How does a protein grip a surface that offers so little to hold? This site on an HMA domain-containing protein from Bacteroidota was largely helical, with small residues such as alanine, glycine, valine and threonine bordered by a loop and scattered charges. The binder set against it was a nanobody. The structures here were computed, and every change in binding is a prediction rather than a measurement.

Target: MKNIVFAVVCLFGVVTSNAQDKNKKMTFEVDGKCDMCKMRIEKAALNVDGVKYAVWDIPTHQLSLIVDEHKTNAMEIKTALVGVGHDTKELKASQEAYDNVHPCCKYRDDNTDDSEKH

Starting nanobody: QVQLVESGGGLVQAGGSLRLSCAASGRTLRFELMAWFRQAPGKEREFVAAVFLVGAKNYADSVKGRFTISRDNAKNTVFLQMNSLKPEDTAVYYCAAGGLFFPYRKKKFKLYWGQGTQVTVSS

Numbering runs sequentially along each chain, without an antibody scheme. At the start, the binder's framework residues Phe37, Phe47 and Trp113 lay across the target's Met75, Glu76, Thr79 and Leu91, while the binder's Arg45 formed a salt bridge with that glutamate. Each step was compared with the reference, the best design up to then.

Swapping Leu33 to Asn in CDR1 and Phe109 to Gln in CDR3 produced far looser predicted binding than the reference. The leucine had rested on the target's Thr79, and the phenylalanine on its Ala80, Gly83 and Val84. The variant had no reliable pose. Polar amides plausibly made poor substitutes for greasy side chains, though the two effects could not be separated.

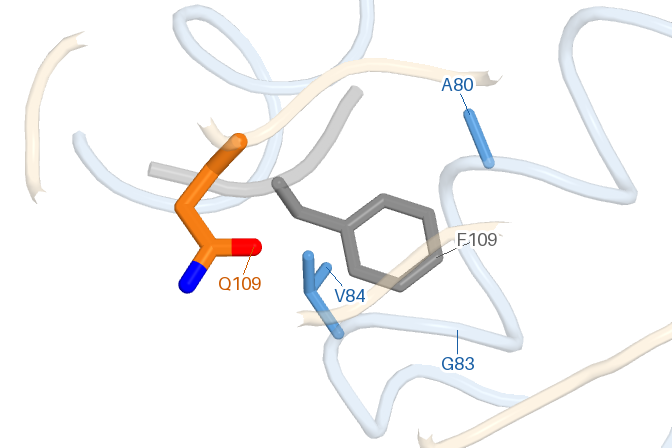
Phe109 to Gln, overlaid on the earlier pose near the target's Ala80, Gly83 and Val84, with the old side chain gray, the new one orange and target residues blue. These views use one predicted model apiece and draw its polar contacts as dashes; only those that persist from model to model count as bonds in the text.

Put simply, Phe52 to Ile in CDR2 with Leu111 to Arg in CDR3 made the binder stick much less tightly in the model. Phe52 had covered the target's Val82, Ala93 and Ser94, and Leu111 had met its Thr79. No dependable arrangement emerged, and either the lost ring or the new charge could have been responsible.

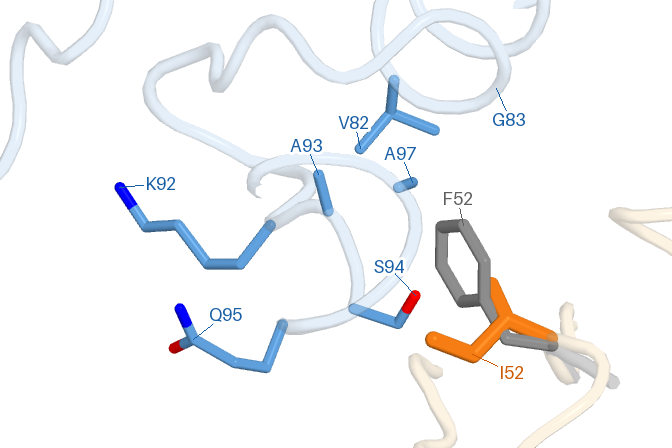
Phe52 to Ile, overlaid on the earlier pose near the target's Val82, Ala93 and Ser94.

When the binder took on Phe109 to Thr alone, the result was a large predicted loss of binding. The complex could no longer be placed with confidence. The target's Ala80, Gly83 and Val84 formed a low, nonpolar patch, which a short, partly polar threonine probably could not cover.

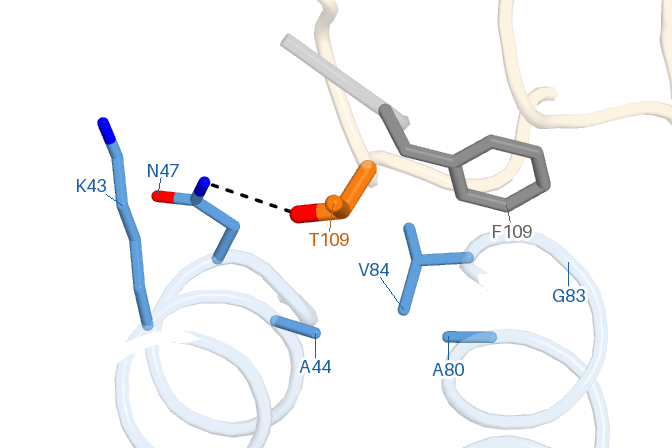
Phe109 to Thr, with the target's Ala80, Gly83 and Val84.

For the variant carrying Val54 to Asp in CDR2 and Lys107 to Ser in CDR3, predicted binding was far stronger than the reference's. Val54 had simply leaned on the target's Glu96. Aspartate kept that contact and added hydrogen bonds to the target's Ser94 and the Glu96 backbone, despite bringing like charges together. Lys107 had lacked a steady partner, whereas serine grazed the target's Lys43. The new bonds may have helped, as may removing a positive charge near that lysine. Both swaps were carried forward.

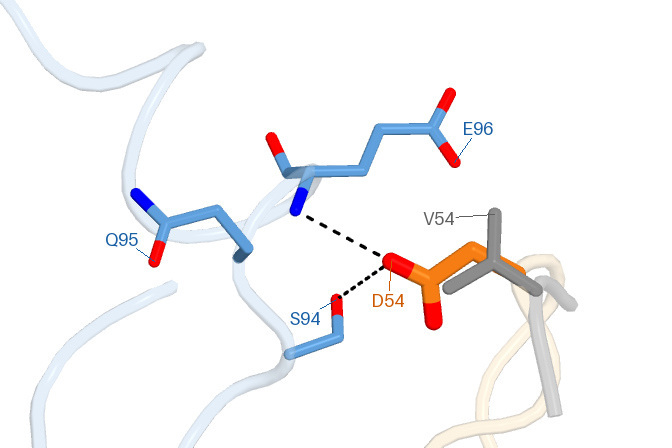
Val54 to Asp, with the target's Ser94, Gln95 and Glu96.

Phe52 to Val together with Asp54 to Arg gave much looser computed binding than this new reference. Arginine might seem a natural partner for the target's Glu96, but the pair removed both the hydrogen-bonding aspartate and the ring lying on the target's Val82, Ala93, Ser94 and Ala97. No credible pose remained to show which mattered more.

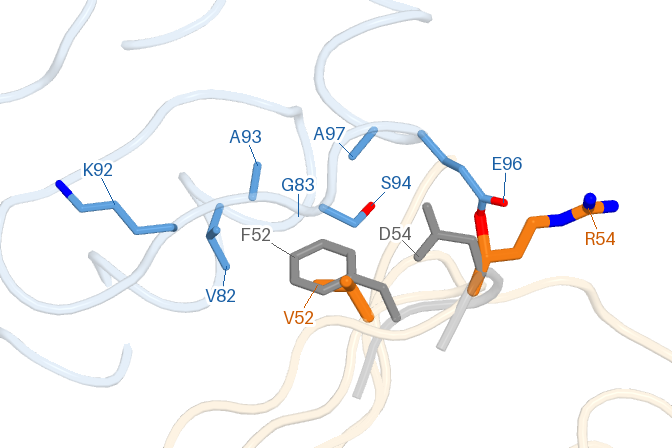
Phe52 to Val and Asp54 to Arg, with the target's Val82, Ala93, Ser94 and Glu96.

Ser107 to Ile with Leu111 to Val left the binder predicted to stick far less tightly. The serine had only brushed the target's Lys43, while the leucine had reached its Thr79. Valine may have been too short, or isoleucine awkward in the loop, but the pose was too uncertain to tell.

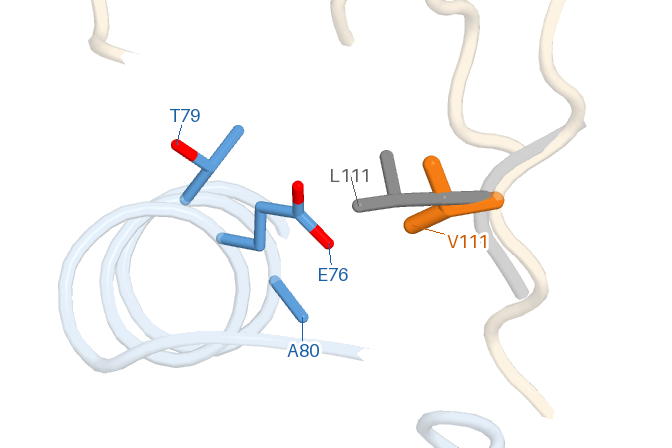
Leu111 to Val, with the target's Glu76, Thr79 and Ala80.

Giving the binder Leu33 to Asn and, in CDR3, Lys108 to Arg brought a steep loss of modelled binding, with no settled pose. Lys108 had made only glancing contact with the target's Lys43 and Asn47, and arginine preserved its charge. Suspicion therefore fell on losing the leucine against the target's Thr79, although that swap was never tested alone.

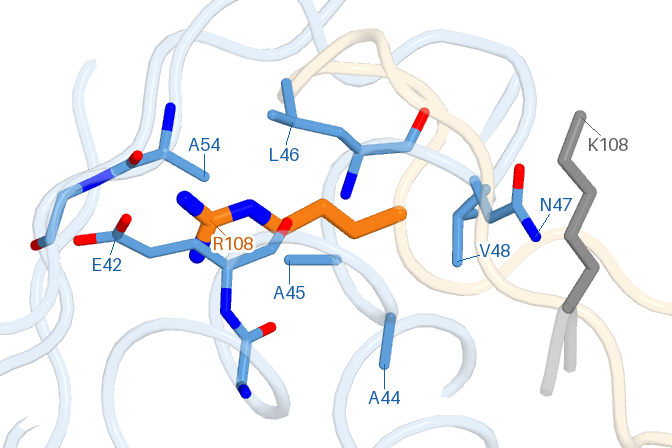
Lys108 to Arg, overlaid on the earlier pose near the target's Ala44, Ala45 and Asn47.

The Phe52 to Tyr variant had far weaker predicted binding than the reference. A single added hydroxyl was enough to leave the pose unresolved. The phenylalanine's seat among the target's Val82, Ala93, Ser94 and Ala97 perhaps offered neither room nor a hydrogen-bond partner for it.

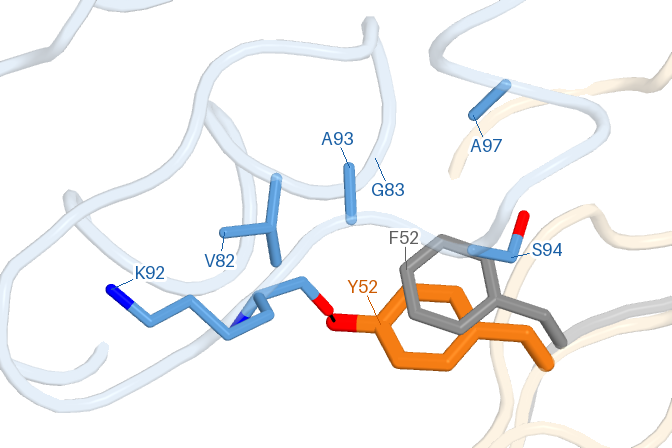
Phe52 to Tyr, with the target's Val82, Ala93, Ser94 and Ala97.

Leu53 to Pro, in CDR2, produced looser predicted binding. Neither side chain touched the target steadily. Elsewhere, the binder's Lys108 gained contact with the target's Asn47, while the binder's Leu33 came away from Thr79. Proline restricts the backbone, so it may have acted indirectly by reshaping the loop.

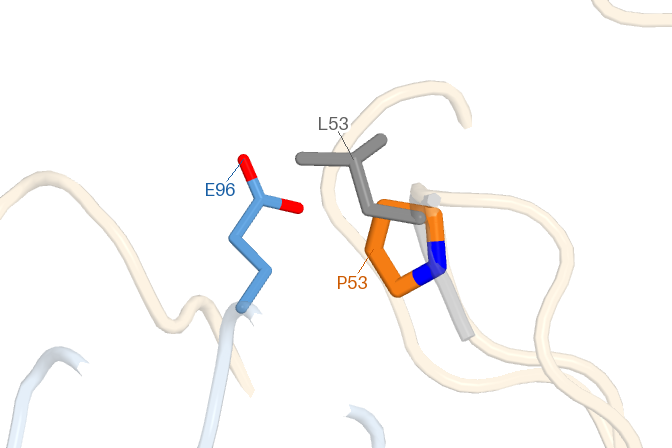
Leu53 to Pro, with the target's Glu96.

In short, Phe52 to Trp with Leu111 to Trp made the modelled binder hold on much less tightly. The original residues had fitted against the target's Val82 patch and Thr79, respectively, and the variant found no trustworthy pose. Either bulky indole could have crowded the interface.

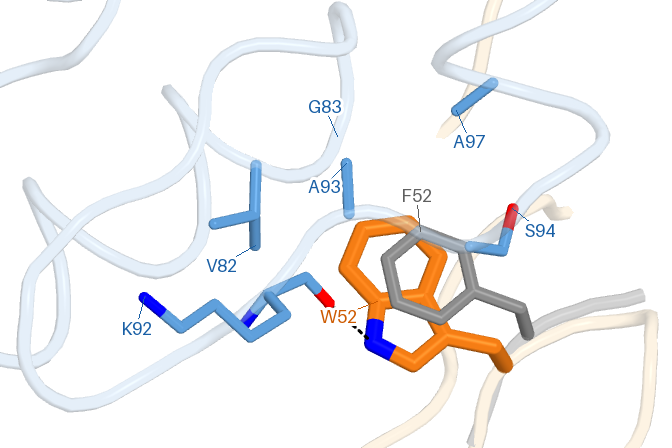
Phe52 to Trp, with the target's Val82, Ala93, Ser94 and Ala97.

With Ala56 to Gly in CDR2, the result was an improvement in predicted binding. Alanine had pressed against the target's Ser94, which glycine hardly reached, so the contacts did not explain the gain. A more flexible backbone may have let the loop settle comfortably. The swap joined the reference.

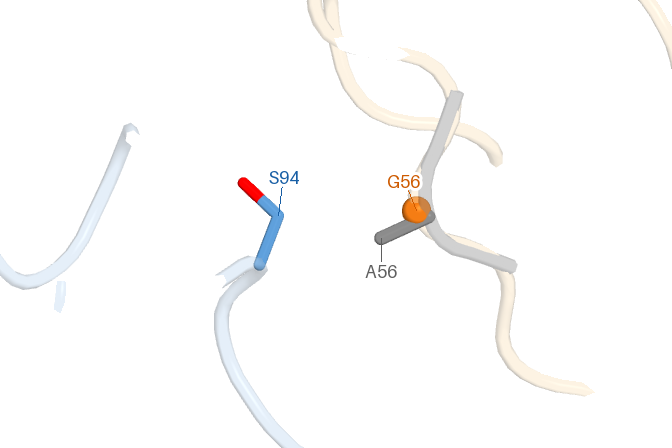
Ala56 to Gly, with the target's Ser94.

Binding of the Gly98 to Leu variant was computed to be stronger than the reference's. At this CDR3 position glycine had made no lasting contact, while leucine reached the target's Ala80 and Gly83. The binder's Phe109 gave up those same residues, and its Leu111 left the target's Thr79. Leucine apparently covered this low stretch of helix well enough to repay the rearrangement, and it was kept.

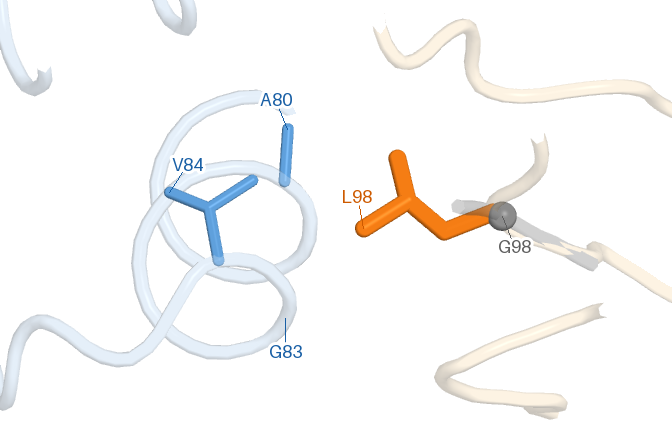
Gly98 to Leu, with the target's Ala80, Gly83 and Val84.

Leu33 to Phe, set against the updated reference, produced far looser predicted binding. The ring retained leucine's contacts with the target's Thr79 and Gly83 and added Val82, and the binder's Phe109 picked up Ala44. However, the binder's Phe37 lost the target's Met75, and its Leu98 lost Ala80. The extra bulk seemed to disturb neighbours that already fitted.

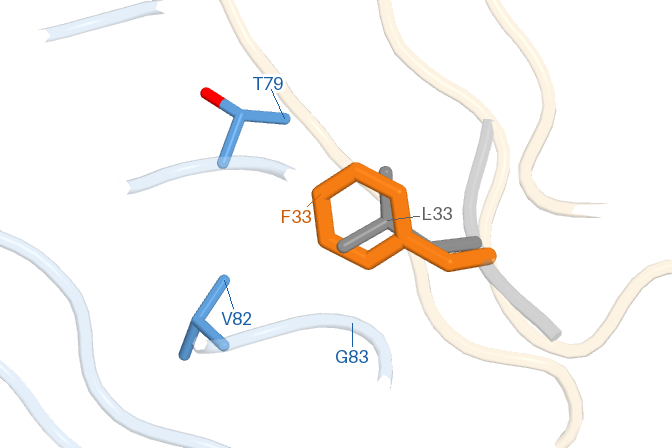
Leu33 to Phe, with the target's Thr79, Val82 and Gly83.

Phe52 to Arg made the binder stick far less tightly in the prediction, and no convincing pose was found. By now the ring lay against the target's Val82, Lys92, Ala93, Ser94 and Ala97. A flexible, positively charged chain was probably ill suited to that partly nonpolar seat beside a lysine.

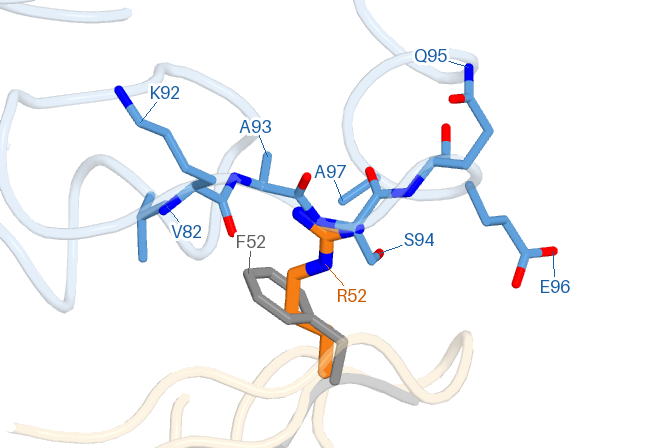
Phe52 to Arg, overlaid on the earlier pose near the target's Val82, Lys92, Ala93 and Ser94.

When the binder took on Ser107 to Asn, predicted binding was essentially unchanged. Serine had made a backbone hydrogen bond to the target's Lys43, while asparagine had no persistent contact, suggesting that the bond contributed little. The reference kept its serine.

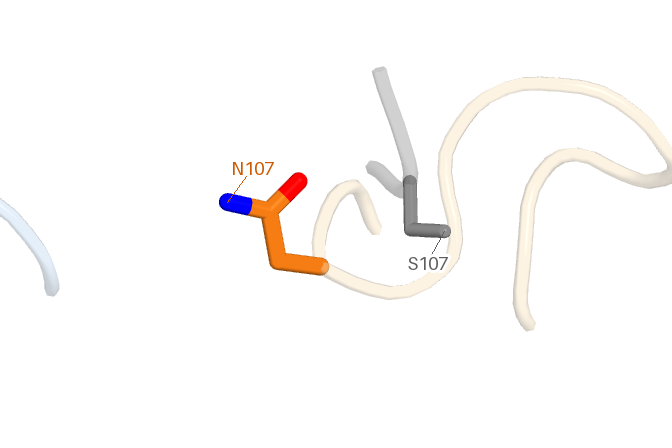
Ser107 to Asn, with no target residue close enough to be drawn.

The Leu98 to Asp variant was predicted to bind far more weakly than the reference, and its placement was uncertain. Leucine had covered the target's Ala80 and Gly83. A carboxylate there would likely have had to shed water with no opposite charge to compensate.

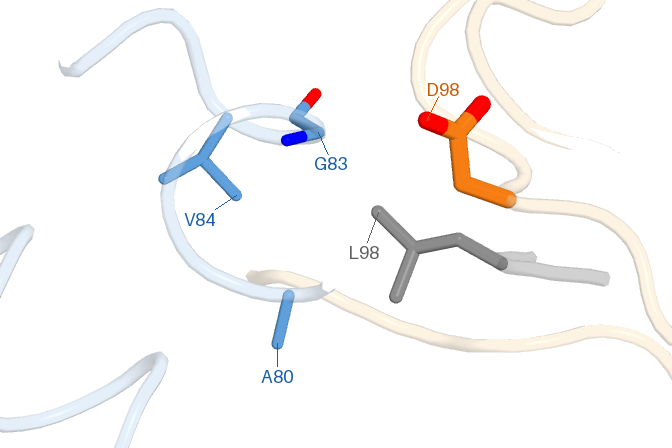
Leu98 to Asp, with the target's Ala80, Gly83 and Val84.

The best design overall carried Val54 to Asp, Ala56 to Gly, Gly98 to Leu and Lys107 to Ser. It had a confidently modelled interface and far better predicted binding than the start.

Final nanobody: QVQLVESGGGLVQAGGSLRLSCAASGRTLRFELMAWFRQAPGKEREFVAAVFLDGGKNYADSVKGRFTISRDNAKNTVFLQMNSLKPEDTAVYYCAALGLFFPYRKSKFKLYWGQGTQVTVSS

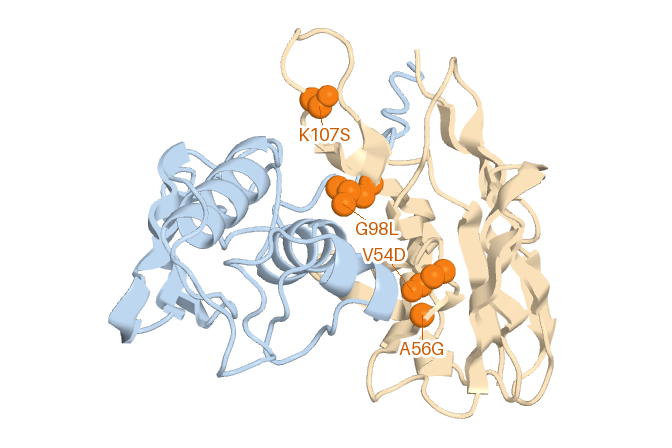
The whole final complex, with the target pale blue, the binder pale orange and the side chains that differ from the start as orange spheres.

For this target, the predictions favored closely fitted nonpolar side chains over the helix from Thr79 to Val84, supplied by leucines at binder positions 33 and 98 and phenylalanines at 52 and 109. Position 52 looked especially particular, since even tyrosine fared badly. The framework aromatics and the salt bridge from the binder's Arg45 to the target's Glu76 persisted, although they were never varied.

At the edges, the predictions favored small or polar binder residues: glycine at 56, and aspartate at 54 bonding to the target's Ser94 and Glu96 backbone, with serine or asparagine at 107. The gain from positions 54 and 107 was established only as a pair. They disfavored charge at 52 or 98, threonine at 109, a ring at 33 and proline at 53. Leu111 was best left alone, though it was only ever swapped alongside another residue.